A phenylalanine flanked by a tyrosine and a second phenylalanine marks the binding site on this target, a DUF5753 domain-containing protein from Burkholderiaceae. The rings share a helix with several charged residues.

Target sequence: MKPIDYVRDHKTAINGVLARFHVQNPRYIPEVVGEAEVVLLVQPEGQVSYFDVFKMEDALTDELHARVTILTEGGLKGSDRDRILSIAQKV

Starting minibinder, 90 residues: LNHKPLSEMTEEEAVEFISRVIEHVYEERGITKDELRERLGSVGLKELLKPIYDVFMERYRAAKRGEADSEDVIRELERGIERLIERARQ

Structure prediction before any mutation:
């Protein structure tokens, strides 16, 4: 099973966790980031700290039983932002 | 750095405390968060902060259970942040 298919199969659970953190619009990133099994790009409704992101990653990792890394649109800068946005896939 | 013992903190307070320790170490080392982000990149900084957060939260929970000394845990956090700053300066 492709990782994006796994993510899409869990869309409701992902959205449930994201809503608790006031974050929306999950997109799948088909790129290796560290030891992550799943990389998601999200859009916070307001400001979030790195540590808020880490709590969200832990919650999603528990929900999906897979190591999740979260990138935020506001947290990406320069060419990394443009590249990540260009490869993002809707969930 | 003024604080109550880790065993008296909620998890939310502990997460906020990480930020206070980071700010303290930044001031002592003469560096800012923006400078670190420029040197390491936003993704790079996040990747270095994650294990520091993970270790601290594990050790904080041990301190809550009476299994670790609060000051030892805080010193461990400070050392982790100092290593991050050192990597940014190489």
């Amino acid at each position: 099973m492709k990782p994006i298919d796994y993510v899409r199969d869990h869309k409701t659970a992902i959205n449930g966790v994201l809503a608790r953190f006031h974050v929306q619009n999950p997109r799948y990133i088909p790129e290796v980031v560290g030891e992550a099994e799943v990389v998601l790009l999200v859009q916070p409704e307001g400001q979030v700290s790195y540590f808020d992101v880490f709590k969200m990653e832990d919650a999603l990792t528990d929900e999906l039983h897979a190591r999740v890394t979260i990138l935020t649109e506001g947290g990406l800068k320069g060419s990394d932002r443009d590249r990540i946005l260009s490869i993002a896939q809707k969930v | 750095l003024n604080h109550k013992p880790l065993s008296e903190m909620t998890e939310e307070e502990a997460v906020e405390f990480i930020s206070r320790v980071i700010e303290h170490v930044y001031e002592e080392r003469g560096i800012t968060k923006d400078e670190l982000r420029e040197r390491l990149g936003s993704v790079g900084l996040k990747e270095l902060l994650k294990p520091i957060y993970d270790v601290f939260m594990e050790r904080y929970r041990a301190a809550k259970r009476g299994e670790a000394d609060s000051e030892d845990v805080i010193r461990e956090l400070e050392r982790g942040i100092e290593r991050l700053i050192e990597r940014a300066r190489q």

All structures and outcomes described here are computed predictions, and none has been measured. At the start, the binder's first helix rests against target Phe51, while its third runs across target Tyr50, Phe51 and Phe54 and forms salt bridges with Glu57 and Asp58.

## Variant 1: position 33

The binder's second helix receives glutamate in place of Lys33, which has no lasting contact with the target. The variant ranks higher and becomes the best design so far. Glu33 only grazes target Tyr50, while binder Ser42 trades a hydrogen bond to the target's Gly75 backbone for one from its own backbone to Asp80. The benefit may be indirect.

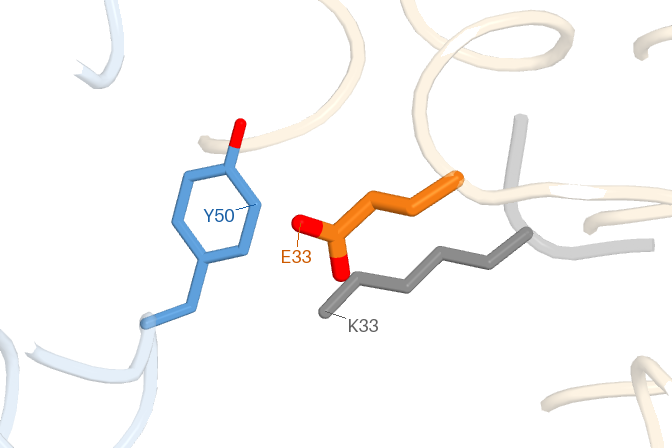
Glutamate (orange) in place of Lys33 (gray), with target Tyr50 (blue). Throughout, dashed lines are the polar contacts of just the one model drawn; a bond that most other predictions lack is treated as absent in the text.

## Variant 2: positions 46 and 53

The third helix takes tryptophan in place of Lys46 and isoleucine in place of Tyr53. Lys46 touches target Tyr50, Phe54 and Leu71 and pairs with Glu57; Tyr53 lies against Phe51 and Phe54. This variant is expected to be a much weaker binder. It cannot be placed reliably on the target, and either the lost salt bridge or the altered packing could be responsible.

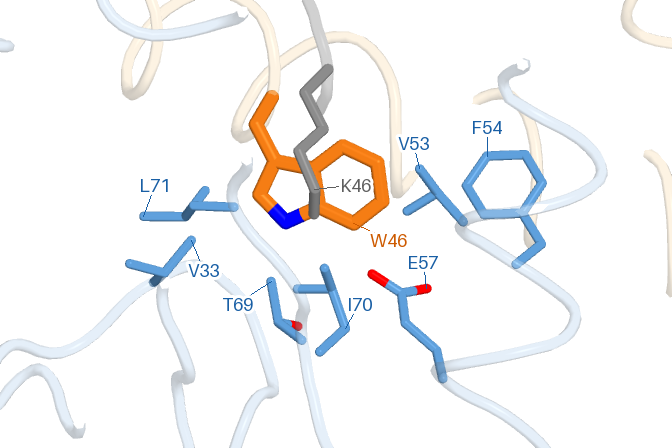
Tryptophan in place of Lys46, with target residues including Phe54, Glu57 and Leu71.

## Variant 3: position 12

Aspartate in place of Glu12 shortens a first-helix side chain that makes no steady target contact. The mutation is predicted to be harmless, but brings no clear gain and is set aside. Asp12 forms a salt bridge with target Lys55, perhaps offset by the loss of binder Ser42's bond to target Asp80.

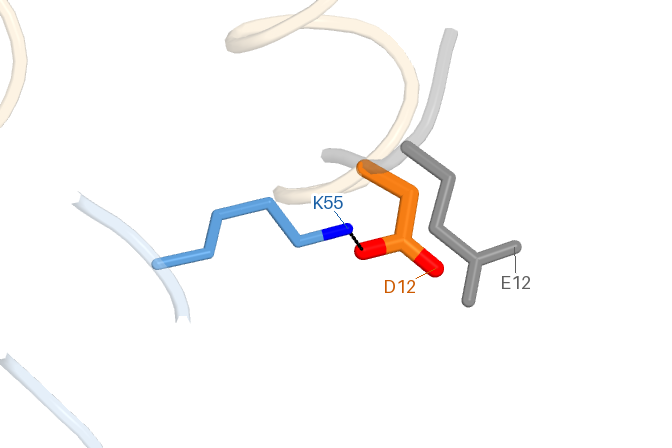
Aspartate in place of Glu12, with target Lys55.

## Variant 4: position 41

A binder loop receives tyrosine in place of Gly41, which brushes target Asp80. The variant ranks far lower, with no dependable bound structure. The loop may lack room for a ring, or may need a backbone conformation that glycine adopts more easily.

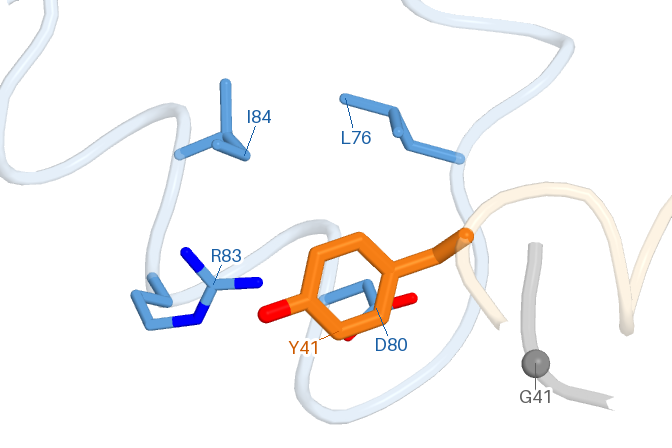
Tyrosine in place of Gly41, overlaid on the earlier design's pose, with target Leu76, Asp80, Arg83 and Ile84.

## Variant 5: position 53

Valine in place of Tyr53 changes the binder residue lying against target Phe51 and Phe54. This is predicted to be very harmful, and the binding mode becomes uncertain. A short, branched side chain probably cannot span both target rings.

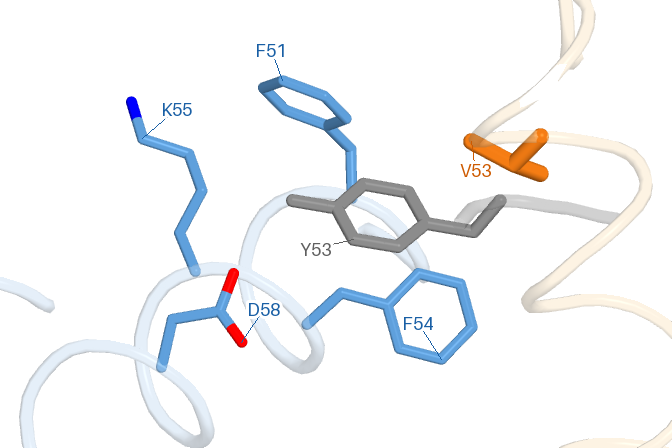
Valine in place of Tyr53, with target Phe51, Phe54, Lys55 and Asp58.

## Variant 6: positions 47 and 49

The third helix carries serine in place of Glu47, which touches target Val33, and isoleucine in place of Leu49, which touches Tyr50. A weaker binder is expected. Ser47 scarcely reaches Val33, whereas Ile49 meets both Tyr50 and Phe54. Reduced packing at position 47 or poorer helix formation could contribute, but the mutations' effects cannot be separated.

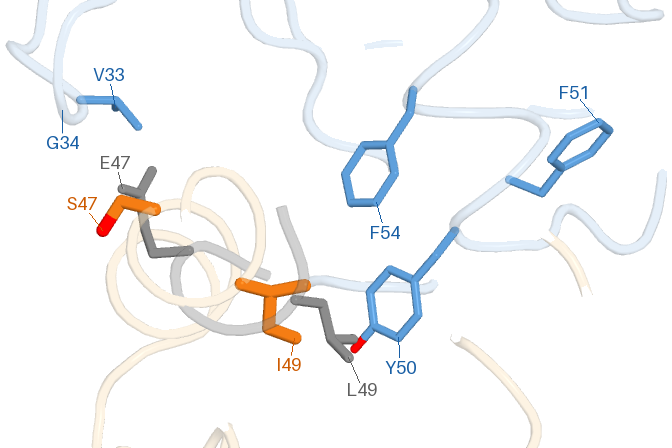
Serine in place of Glu47 and isoleucine in place of Leu49, with target residues including Val33, Tyr50 and Phe54.

## Variant 7: position 15

Phenylalanine in place of Val15 enlarges a first-helix residue that contacts target Phe51. The ranking is essentially unchanged, and valine stays. Phe15 meets the same ring, suggesting that extra bulk adds little here.

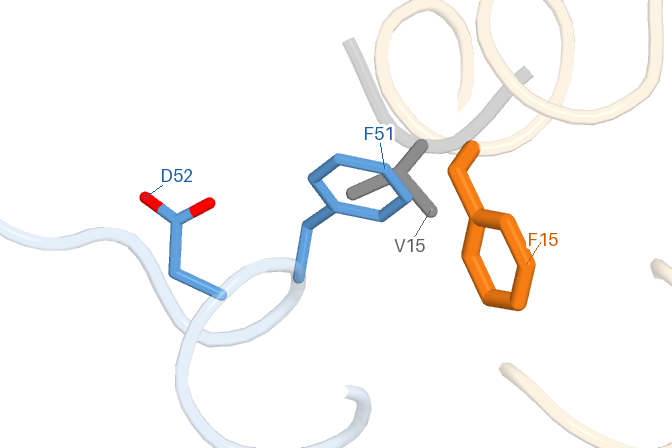
Phenylalanine in place of Val15, with target Phe51 and Asp52.

## Variant 8: position 33

Isoleucine in place of Glu33 puts a hydrophobic group where the binder lightly touches target Tyr50. The variant ranks lower. Ile33 makes equally faint contact, but binder Ser42 loses its interactions with target Leu76, Lys77 and Asp80, and binder Asp54 approaches the like-charged target Asp58. As in variant 1, position 33 seems to influence how the binder sits.

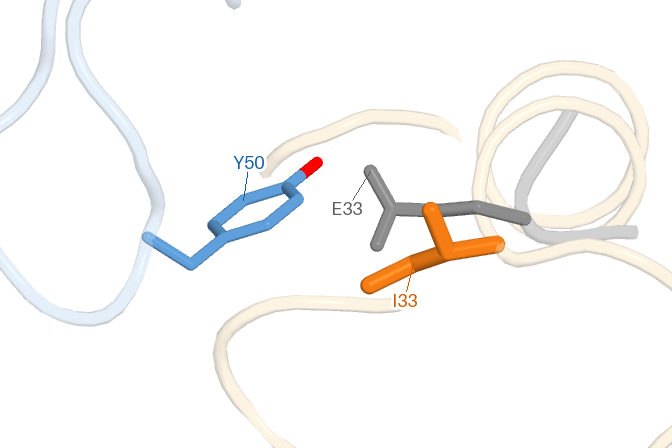
Isoleucine in place of Glu33, with target Tyr50 and the old binder overlaid on the new pose.

## Variant 9: position 46

Here the binder has phenylalanine in place of Lys46, the partner of target Glu57 and neighbor of Tyr50, Phe54 and Leu71. The mutation is predicted to be severely harmful. No reliable complex emerges, plausibly because a nonpolar ring crowds Glu57 without offering it a hydrogen bond.

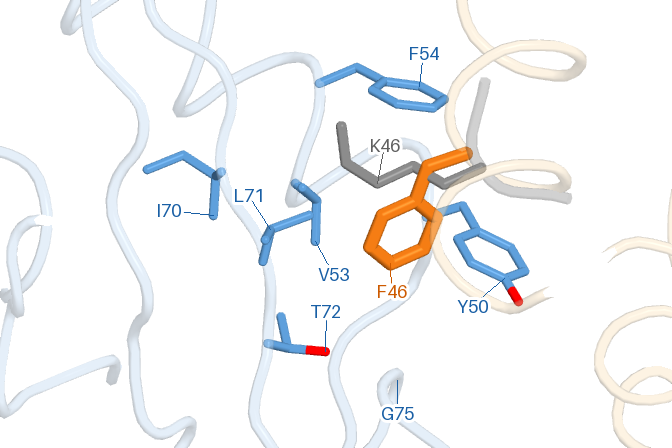
Phenylalanine in place of Lys46, with target residues including Tyr50, Phe54 and Leu71.

## Variant 10: position 47

Phenylalanine in place of Glu47 alters the side chain resting on target Val33. The variant ranks about level with the best design so far and is not retained. Phe47 covers both Val33 and Gly34, so this position apparently tolerates a large, uncharged residue.

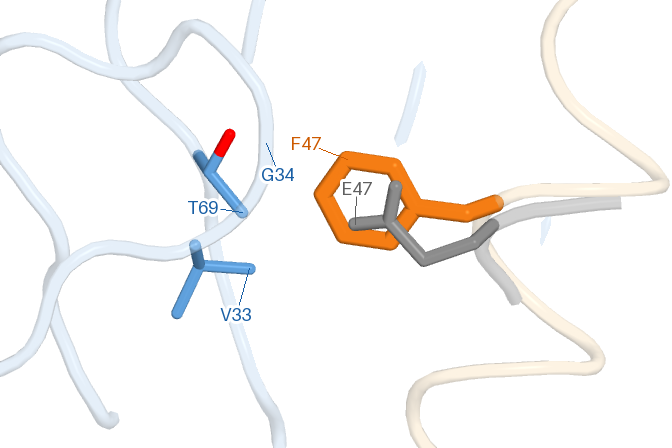
Phenylalanine in place of Glu47, with target Val33, Gly34 and Thr69.

## Variant 11: position 50

The third helix takes arginine in place of Lys50, which lies on target Phe54 and pairs with Asp58. A much stronger binder is expected, and the mutation is carried forward. Arg50 keeps those contacts, adding a salt bridge to Glu57 and a hydrogen bond to the Phe54 backbone. Its broad guanidinium group likely helps by engaging both acids at once.

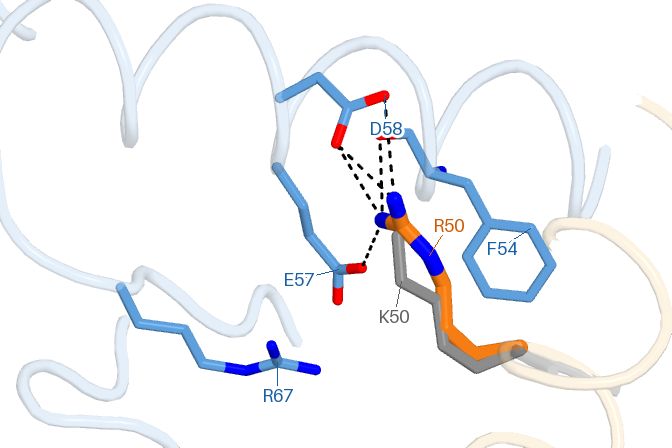
Arginine in place of Lys50, with target Phe54, Glu57, Asp58 and Arg67.

## Variant 12: positions 43 and 53

This variant combines leucine in place of Val43 with leucine in place of Tyr53. Val43 touches target Val33 and Leu71 and bonds through its backbone to Asp80; Tyr53 meets target Tyr50, Phe51 and Phe54. The pair ranks far lower. Leu43 gains contact with Glu31 and Val39 but loses the Asp80 bond, and Leu53 no longer reaches Phe51. Either loss could matter.

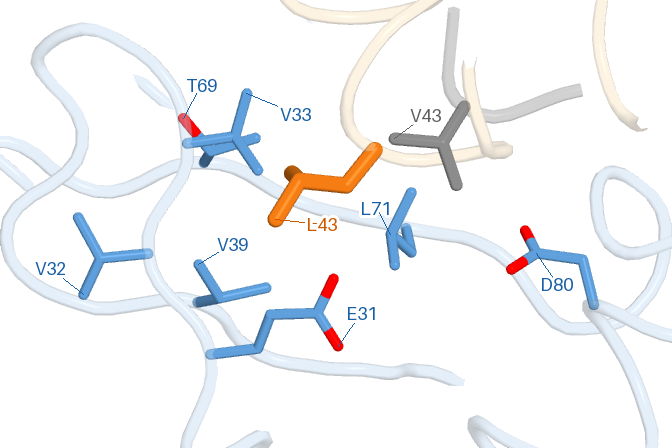
Leucine in place of Val43, with target residues including Glu31, Val33, Leu71 and Asp80.

## Variant 13: position 46

The binder receives histidine in place of Lys46, which contacts target Tyr50, Phe54 and Leu71, pairs with Glu57 and bonds to the Ile70 backbone. The mutation is predicted to be helpful and is kept. His46 still touches Tyr50 and Phe54 and hydrogen-bonds to Glu57 and the Ile70 backbone, while binder Ile18 and Ile22 settle onto target Phe51. A compact, polar ring probably fits where phenylalanine does not.

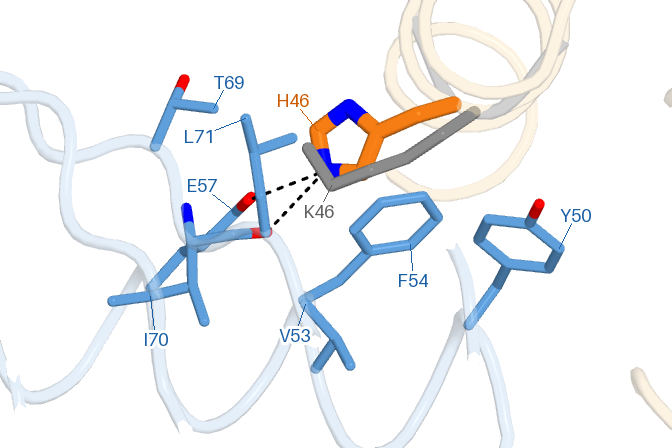
Histidine in place of Lys46, with target residues including Tyr50, Phe54, Glu57 and Ile70.

## Variant 14: position 50

Methionine in place of Arg50 puts a neutral chain where the binder engages target Phe54, Glu57 and Asp58. The result is expected to be a far weaker binder, and its placement is unresolved. Methionine cannot form salt bridges as lysine and arginine do, which suggests that positive charge matters here.

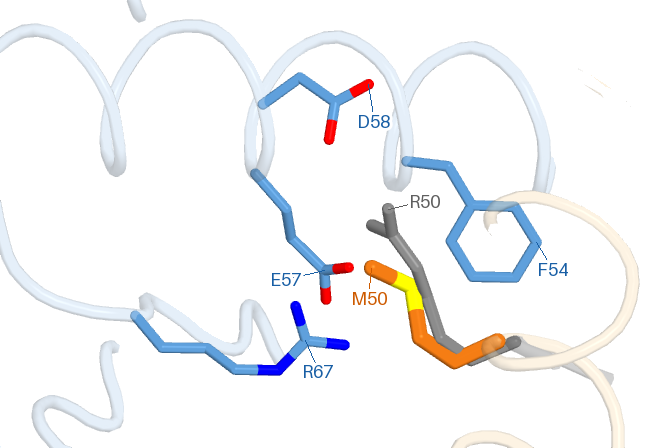
Methionine in place of Arg50, with target Phe54, Glu57, Asp58 and Arg67.

## Variant 15: positions 12 and 43

Aspartate in place of Glu12 now accompanies isoleucine in place of Val43. Glu12 has no stable target partner, and Val43 offers only a backbone hydrogen bond to target Asp80. The variant ranks higher, so both mutations stay. Asp12 pairs with target Lys55, while Ile43 keeps the bond and nestles against Leu71, Asp80 and Ile84. Since Asp12 alone is neutral in variant 3, the added packing is the likelier cause, although the surrounding design differs.

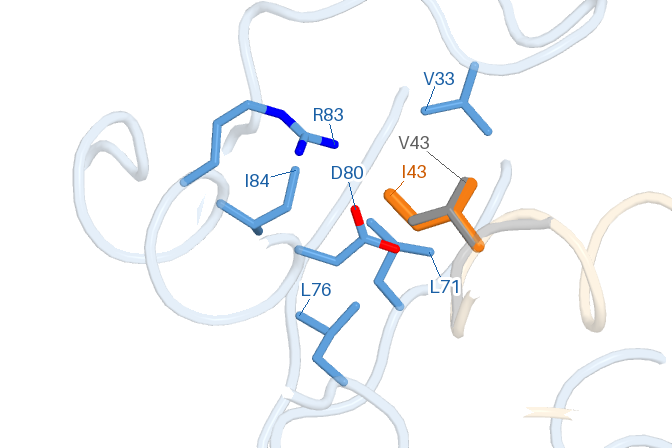
Isoleucine in place of Val43, with target residues including Leu71, Asp80 and Ile84.

## Variant 16: position 18

Leucine in place of Ile18 reshapes a first-helix contact with target Phe51. The change is predicted to be harmful. Leu18 still touches Phe51, but binder Ile43 loses its hold on target Asp80, and binder Arg37 its hydrogen bond to target Tyr50. The different branching may shift the binder enough to disturb distant contacts.

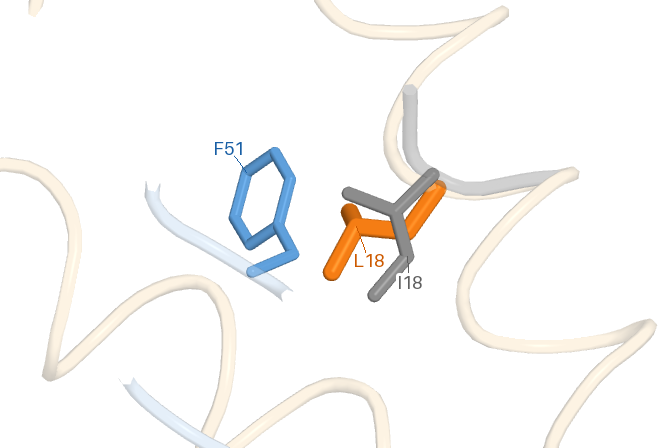
Leucine in place of Ile18, with target Phe51.

## Variant 17: position 43

The third helix carries tyrosine in place of Ile43, which sits against target Leu71, Asp80 and Ile84. This variant ranks much lower. Tyr43 touches Val33, Leu71 and Ile84, but the backbone bonds from binder positions 42 and 43 to Asp80 disappear. The large ring probably pushes this end of the helix out of position.

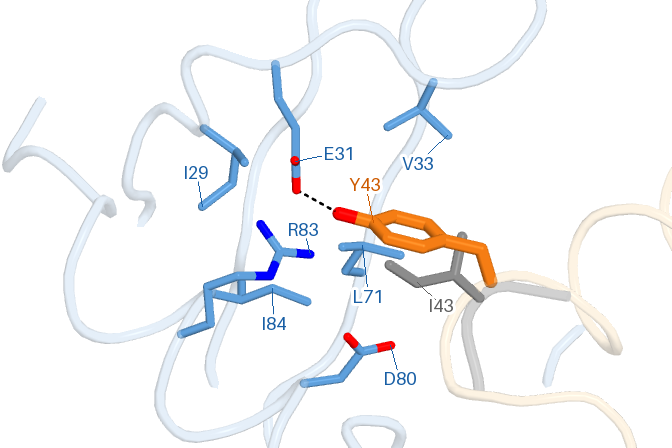
Tyrosine in place of Ile43, with target residues including Val33, Leu71, Asp80 and Ile84.

## Variant 18: positions 18 and 47

The binder takes glycine in place of Ile18, which rests on target Phe51, and leucine in place of Glu47, which touches target Val33 and bonds to the Gly34 backbone. The variant is expected to be a stronger binder, and both mutations are kept. Gly18 hardly meets Phe51, and Leu47 lies against Gly34. Binder Ser19 gains a hydrogen bond to target Ser49, and binder Arg37 shifts its packing from target Lys77 to Tyr50 and Gly75. Less bulk may let the first helix approach more closely, but neither mutation can be credited alone.

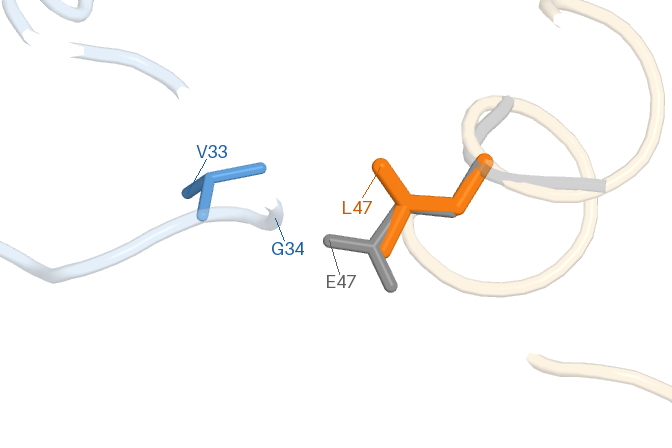
Leucine in place of Glu47, with target Val33 and Gly34.

## What the predictions favor

Variant 18 is the best design overall, ranking far higher than the start, with a confidently predicted interface. It differs from the start by Asp12, Gly18, Glu33, Ile43, His46, Leu47 and Arg50.

Final sequence: LNHKPLSEMTEDEAVEFGSRVIEHVYEERGITEDELRERLGSIGLHLLLRPIYDVFMERYRAAKRGEADSEDVIRELERGIERLIERARQ

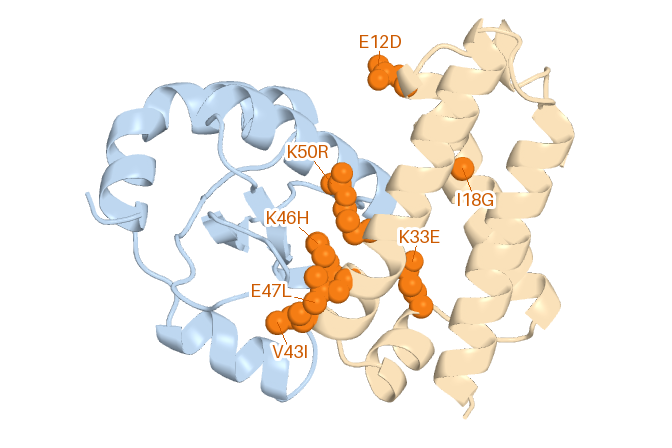
The final complex, with the target in pale blue, the binder in pale orange and side chains that differ from the start as orange spheres.

The predictions favor a third helix that covers the target's aromatic patch while satisfying the acids beside it. Binder position 50 does best with arginine, which reaches target Glu57 and Asp58. Position 46 prefers a modestly sized hydrogen-bond donor for Glu57, with histidine ahead of lysine. Position 53 favors tyrosine across target Phe51 and Phe54, as every variant with an aliphatic residue there ranks far lower. Near the start of the helix, the favored arrangement is glycine at 41 and isoleucine at 43, with the backbone of positions 42 and 43 bonded to target Asp80.

Around this core, glutamate is preferred at binder position 33, positions 15 and 47 tolerate larger hydrophobic residues, and Gly18 with Leu47 is supported only as a pair. The predictions disfavor leucine at 18, large aromatic rings at 41, 43 or 46, loss of the positive charge at 50, and removal of the ring at 53.